Engineer: We have a 68-residue minibinder against large ribosomal subunit protein uL10 from Cytophagales, possibly just one domain of it.

The target sequence is: MNRDQKTQVVKDLVEKFSNSANFYLTDSSGMSVAQTNALRRACFDKGIEYRVAKNTLIRKALEQIEGDFEPLVEQGALKGFSAIMFSPETAKLPAQIIKDFRKKNKLEKPLFKAASVETALFIGEKQLNMLSEIKSKDEVLGEVIMLLQSPARTVTAAILSGGGRVAAMVKGIAEKGE

The starting design is: SPEIARLLVEFARPPSFTRAEAEDFLRRMRRALDADPGVPPENRRRVMELFESYFEINVFAQEDLAHQ

The two are predicted to dock like this:
């Protein structure tokens, strides 16, 4: 790869990082071509871009975007084989793809190295399960309301209407003094 | 209970919680749940687990990384 090609790769990566609220660093080394293509397909089907890149180019791209990514370097997340999973909106999807892929194929790959969720860093394999279970505020409220057995017809209608109505209905219940 | 409903509104209102606010919310929610005889003990535990998990990811873990 010549200097012009490296410069273009860094520019492409900067754009991808800038347009994605979330990204994951993985290691898929040792996977067959068929296995890698299956992983890439699984990512594509969920709107996740999977991209292999040299660590030096990833580091150069990260230096050009907002955030402190030095812990990734310090903890070895940019060593060895690196592939990036870009998730523009949903933080948990890449984690779920990784866990599901490993289970379905009876593999230990791809290895999870790190994730950036908006600006927060999660480093090391033990973070993967937590990332796969991240719930939004609206999801938490919906589950809590179901567990509290609030007036079932009102809660059910609000949940079916979408997350925004959950907040409004909870406020209405509080104002009625239930 | 009215206290539980007020706490749910507080949780739903934006934008974010500090560590102290999250810990205070958890304490007040547990107390309100324990005081409500209409909420089964298993459901009290599950509700607390949902809030604790949310705050762990969105508040506590973020603060820990910032102070490394």

How does it sit?

Analyst: All structures and binding effects here are computational predictions, with no experimental measurements behind them. The binder's third helix lays Val47, Leu50, Phe51 and Tyr54 along a target helix bearing Val140, Val144, Leu147 and Leu148, then continues toward the target's Ala120 and Leu121. From the binder's first helix, Phe11 meets the target's Lys137, Val140 and Leu141.

Engineer: Call the best design so far the parent. Is the mutant with V47T and L50T a stronger or weaker binder?

Analyst: Neither, it is predicted to be about on par. The pose shifts. Thr47 keeps the target's Val144 but lets go of Leu147 and Leu148, while Thr50 trades Lys135 for Val140 and hydrogen-bonds to Glu143. That bond may offset the lost hydrophobic contact.

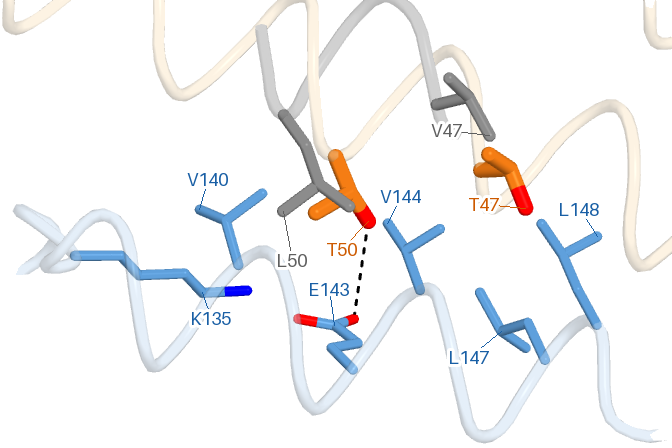
V47T and L50T near the target's Glu143, Val144 and Leu147, with old side chains gray, new ones orange and target residues blue. The close-ups each come from a single predicted structure, whose polar contacts are dashed; the text counts only contacts that most of the models share.

Engineer: Should V47Y be considered a gain-of-binding substitution?

Analyst: No, it is predicted to lose binding heavily, and the mutant has no reliable placement. Val47 nestles among the target's Val144, Leu147 and Leu148, where a tyrosine ring probably cannot fit.

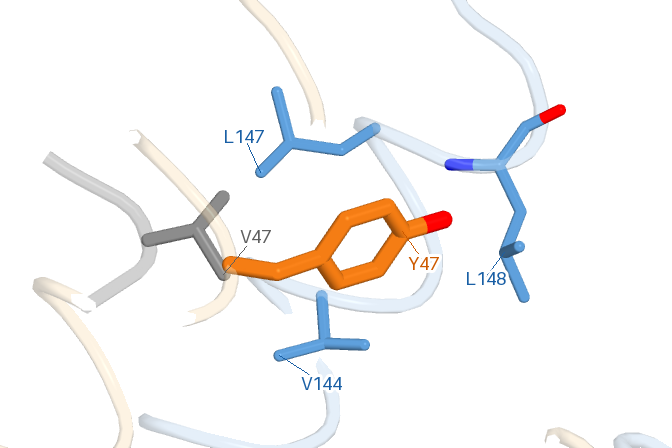
V47Y with the target's Val144, Leu147 and Leu148.

Engineer: Do V47I and Y54F together reduce affinity?

Analyst: No, predicted affinity seems steady. Ile47 retains valine's partners, and Phe54 lies against the target's Lys137 and Val140 as tyrosine does, suggesting the hydroxyl is dispensable. Extra contact from the binder's Ile4 and Asn43 brings no clear benefit, so the starting design remains the parent.

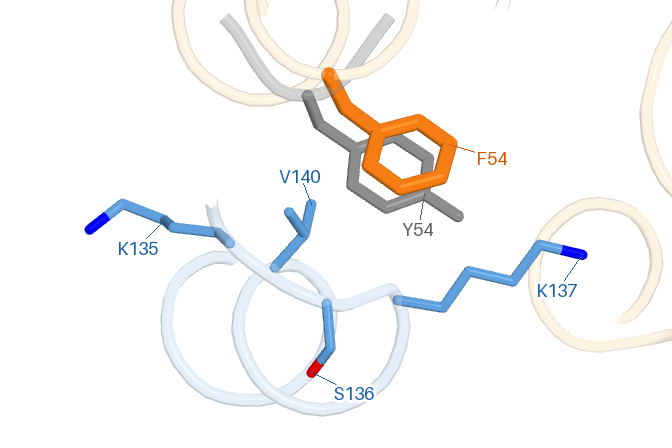
Y54F beside the target's Lys137 and Val140.

Engineer: Is the N43Y mutant stronger or weaker?

Analyst: About level, by prediction. In the third helix, Asn43 hydrogen-bonds to the target's Leu147 backbone. Tyr43 rests against Ser150 and Arg153 instead, and the binder's Arg46 gains a salt bridge to Glu143. It looks like an even trade.

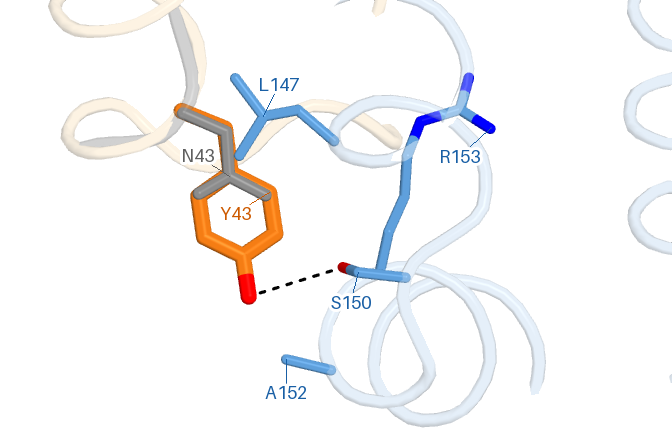
N43Y near the target's Leu147, Ser150 and Arg153, with the old binder laid onto the new pose.

Engineer: Does L33N count as a gain of binding?

Analyst: No, the computed effect is neutral. Leu33, in the second helix, only grazes the target's Leu148, and asparagine makes no lasting contact. Some contacts shift elsewhere, but this position seems peripheral.

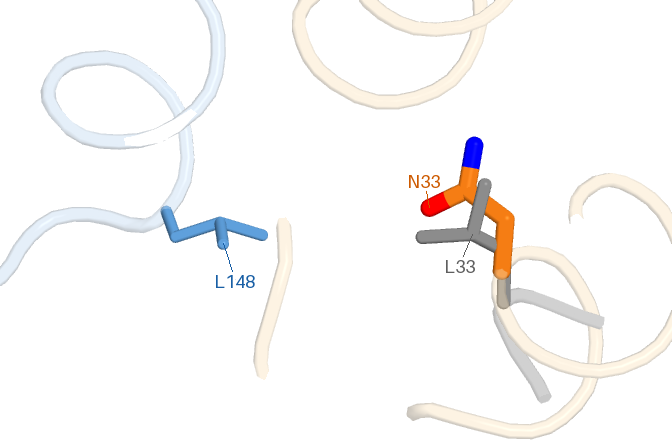
L33N with the target's Leu148.

Engineer: Does pairing Y54R with I57N reduce affinity?

Analyst: No, predicted affinity rises greatly, and this mutant becomes the parent. Arg54 preserves tyrosine's contact with the target's Lys137 and Val140 and adds a salt bridge to Glu118, as suits a long chain with a charged tip. Asn57 keeps Met130 and exchanges Ile134 for Phe122. The binder's Ala12 also gains a backbone hydrogen bond to Lys137. This mutant alone cannot apportion the credit.

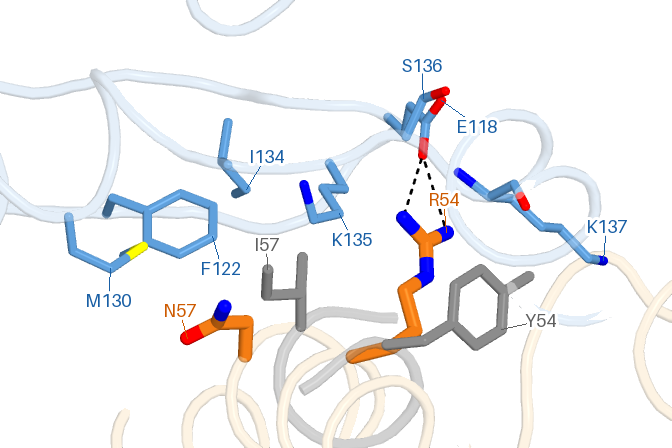
Y54R and I57N among the target's Glu118, Phe122, Met130 and Lys137.

Engineer: Is R54S stronger or weaker than that parent?

Analyst: Far weaker in the prediction. Serine loses the target's Glu118 and Lys137 and only brushes Val140, and the bond from the binder's Ala12 disappears. Since tyrosine and phenylalanine also make contact from here, I infer that this position needs bulk, with arginine's charge a likely bonus.

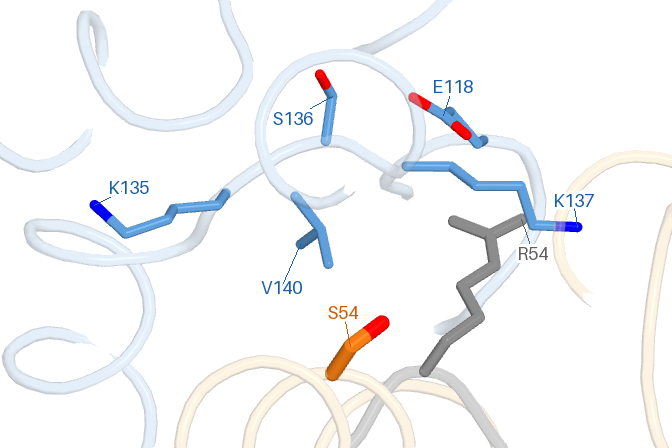
R54S with the target's Glu118, Lys137 and Val140.

Engineer: Should R13L with L65R be considered a gain of binding?

Analyst: No, the pair is predicted to lose binding. Position 13 skims the target's Lys137 either way. Leu65, late in the third helix, covers the target's Pro71, Leu121 and Ile123, whereas arginine offers only a hydrogen bond to the Leu121 backbone. The binder's Gln68 also loses its bond to Gln75. Uncovering that nonpolar patch is the likelier cost, though it is not isolated.

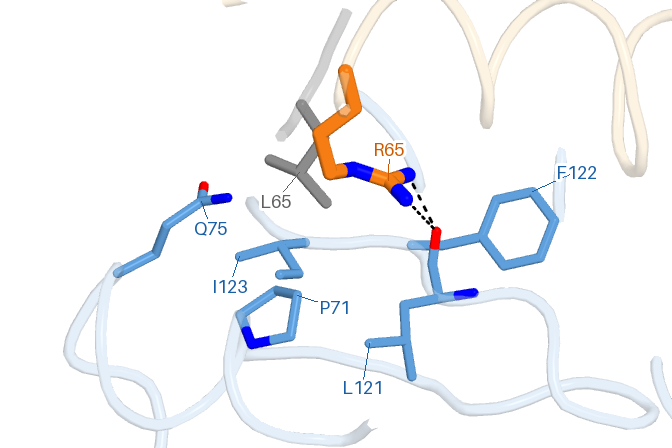
L65R beside the target's Pro71, Leu121 and Ile123.

Engineer: Do N43W and L65W together reduce affinity?

Analyst: Yes, modelled affinity decreases. Trp43 still touches the target's Leu147 but forfeits the hydrogen bond to its backbone. Trp65 keeps Ile123, reaches Gln75 and bonds to the Leu121 backbone, yet abandons Pro71 and the snug contact with Leu121. Either bulky ring could be responsible.

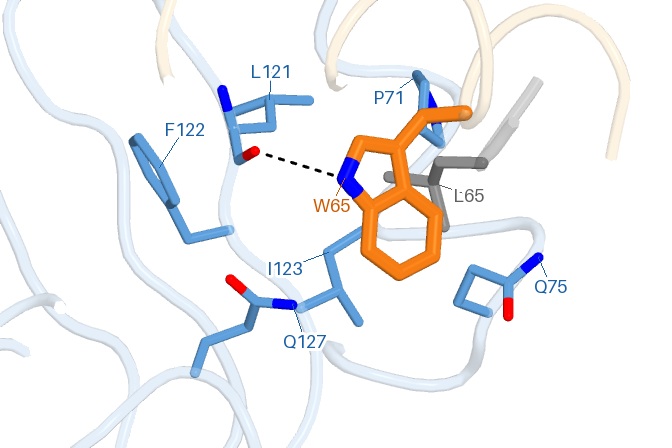
L65W with the target's Pro71, Gln75, Leu121 and Ile123.

Engineer: Is the L8P mutant stronger or weaker?

Analyst: Stronger, as predicted, so it becomes the parent. In the outgoing parent, Leu8 only skims the target's Leu141, Val144, Ile145 and Leu148, and proline just brushes Leu141 and Leu148. The binder's Ile4 settles against Leu148, while Arg54 slips off Val140. Proline may reshape the first helix, but the contacts do not really explain the gain.

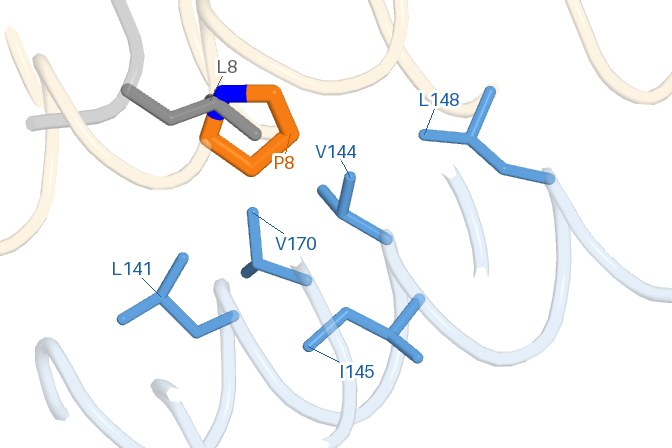
L8P near the target's Leu141, Val144, Ile145 and Leu148.

Engineer: Is Q68R a gain-of-binding substitution?

Analyst: No, binding is predicted to be neutral. The binder's terminal Gln68 hydrogen-bonds to the target's Gln75, which arginine merely grazes. A bond at a presumably mobile chain end may be worth little.

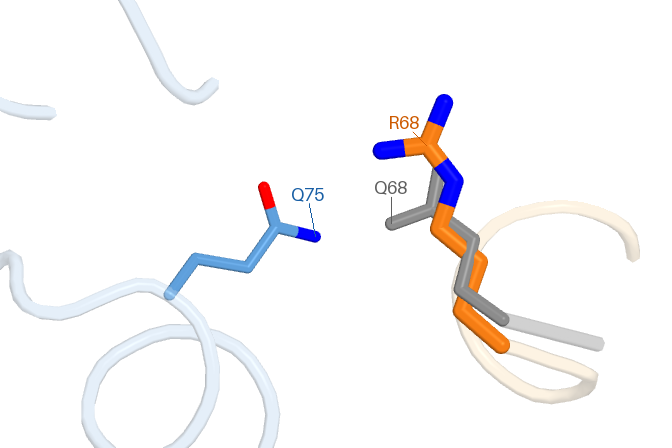
Q68R beside the target's Gln75.

Engineer: Does N58F with A66R reduce affinity?

Analyst: No, computed affinity increases, and both substitutions enter the parent. Asn58 hardly reaches the target, while Phe58 lies against its Val117, Glu118, Ala120, Phe122 and Ile134, a largely nonpolar surface suited to a ring. Arg66, replacing an alanine with no stable contact, forms a salt bridge with the target's Asp68 and bonds to its backbone. The binder's Arg54 also gains a bond to the Lys135 backbone. Either substitution, or both, could supply the gain.

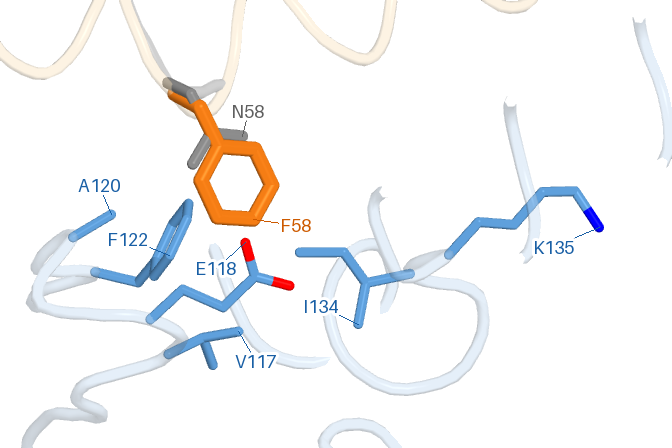
N58F among the target's Val117, Glu118, Ala120, Phe122 and Ile134.

Engineer: Is the mutant with F51K and N57D stronger or weaker?

Analyst: Much weaker by prediction, with no trustworthy pose. In the parent, Phe51 covers the target's Val140 and Val144, and Asn57 adjoins Phe122 and Met130. Both substitutions put charge against nonpolar surface, where shedding water is costly, so either might be to blame.

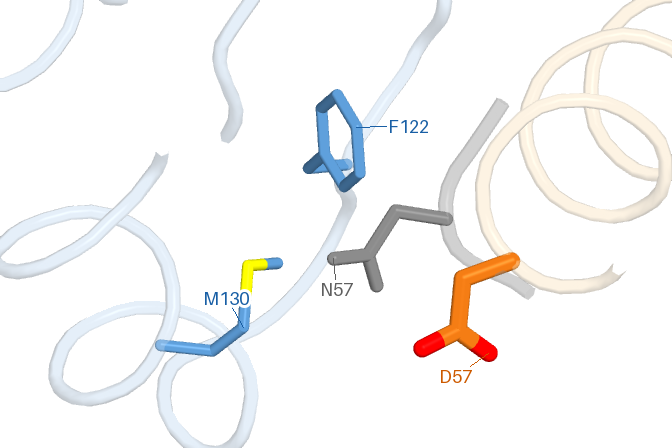
N57D near the target's Phe122 and Met130, with the mutant laid onto the parent's pose.

Engineer: Should I4V with N43M be considered a gain of binding?

Analyst: No, the predicted loss is large, and the binder's placement becomes uncertain. Valine shortens the side chain that meets the target's Leu148, and methionine cannot reproduce Asn43's bond to the Leu147 backbone. But N43Y gives up that bond without a predicted penalty, so its loss alone does not explain this.

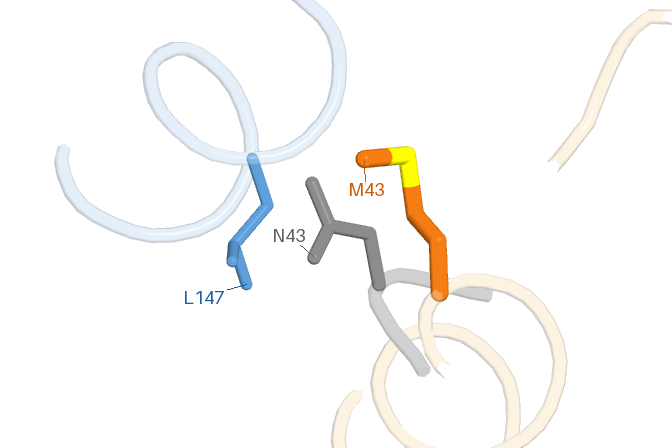
N43M beside the target's Leu147, with the mutant laid onto the parent's pose.

Engineer: Does F11Y reduce affinity?

Analyst: No, modelled affinity holds steady. Tyrosine preserves the contacts with the target's Lys137, Val140 and Leu141 and adds a hydrogen bond to the Lys137 backbone. Either ring seems to serve, and Phe11 stays.

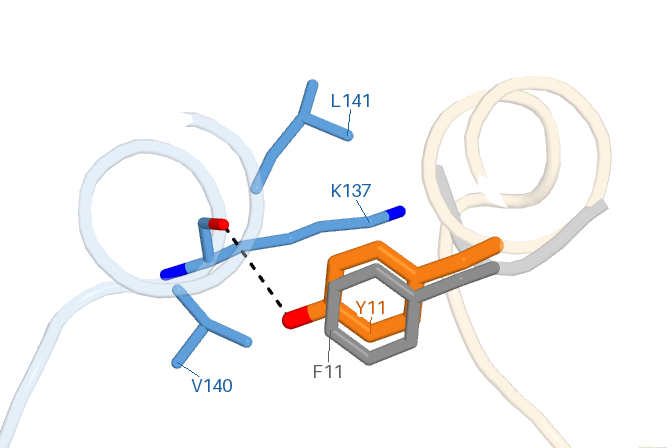
F11Y with the target's Lys137, Val140 and Leu141.

Engineer: Is the mutant with P15N and Q68F stronger or weaker?

Analyst: Neither, it is predicted to roughly match the parent. Both positions lie outside the helices and lose only faint contacts, with the target's Lys137 and Gln75 respectively. Backbone bonding to Lys137 passes from the binder's Ala12 and Pro14 to Arg13, which may compensate.

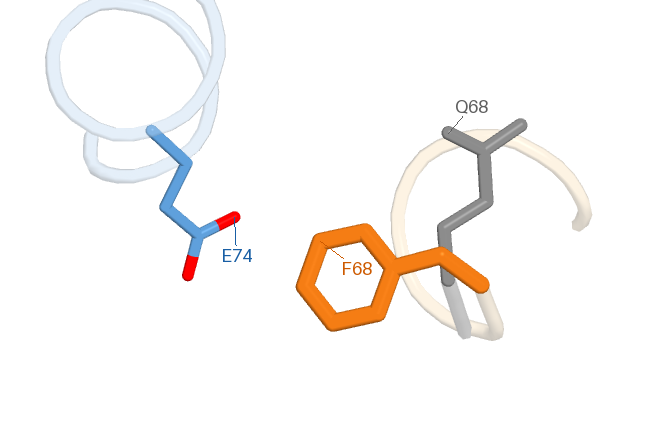
Q68F near the target's Glu74, with the old binder laid onto the new pose.

Engineer: Do A12D and F51A together give a gain of binding?

Analyst: No, they are predicted to lose binding. Ala51 no longer reaches the target's Val140 and Val144. Asp12 keeps its backbone bond to Lys137 and touches Leu141, but sits near the target's like-charged Asp138, and the binder's Phe11 and Pro14 lose their bonds to Lys137. Lost hydrophobic contact and repulsion are both plausible causes.

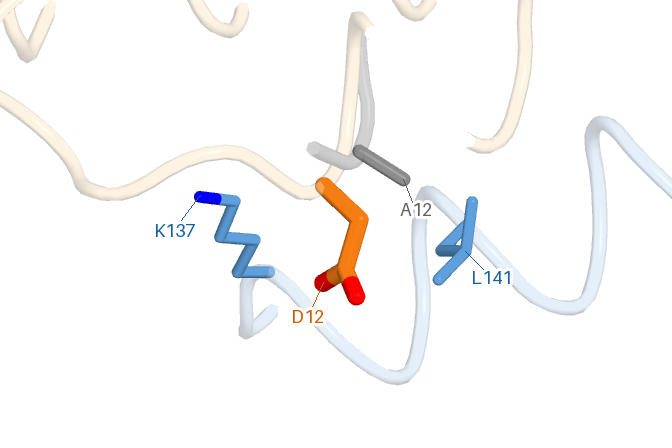
A12D beside the target's Lys137 and Leu141.

Engineer: Which design is best overall?

Analyst: The one carrying L8P, Y54R, I57N, N58F and A66R. It is predicted to bind far better than the start, with a confidently modelled interface.

Its sequence is: SPEIARLPVEFARPPSFTRAEAEDFLRRMRRALDADPGVPPENRRRVMELFESRFENFVFAQEDLRHQ

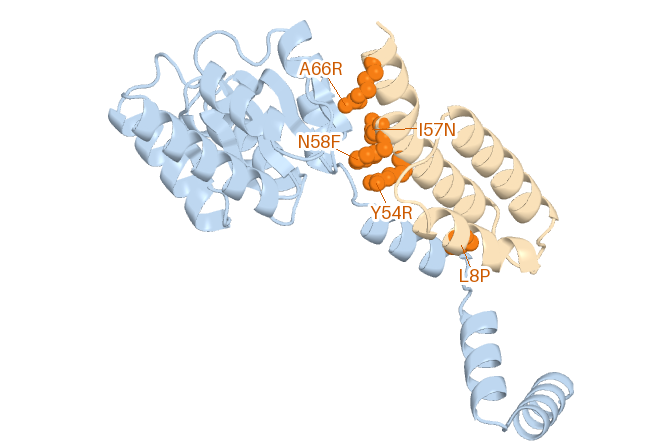
The final complex, with the target pale blue, the binder pale orange and side chains that differ from the start as orange spheres.

Engineer: What does this target want from a binder?

Analyst: The predictions favor hydrophobic cover along the target helix from Val140 to Leu148: a compact branched residue at binder position 47, Leu50 beside it, and aromatic rings at 11 and 51. The binder's backbone around Phe11 to Pro14 holds the target's Lys137, and proline is favored at 8 for unclear reasons. Position 54 needs a large side chain, with arginine also reaching the target's Glu118. Farther along, the best design offers Phe58 to the surface around Phe122, Leu65 to the patch around Leu121, and Arg66 to the target's Asp68.

The predictions argue most clearly against tyrosine at 47 and serine at 54. With less certainty, because those substitutions come in pairs, they discourage charge at 51 or 57, alanine at 51, aspartate at 12, arginine or tryptophan at 65, and replacing Ile4 and Asn43 together.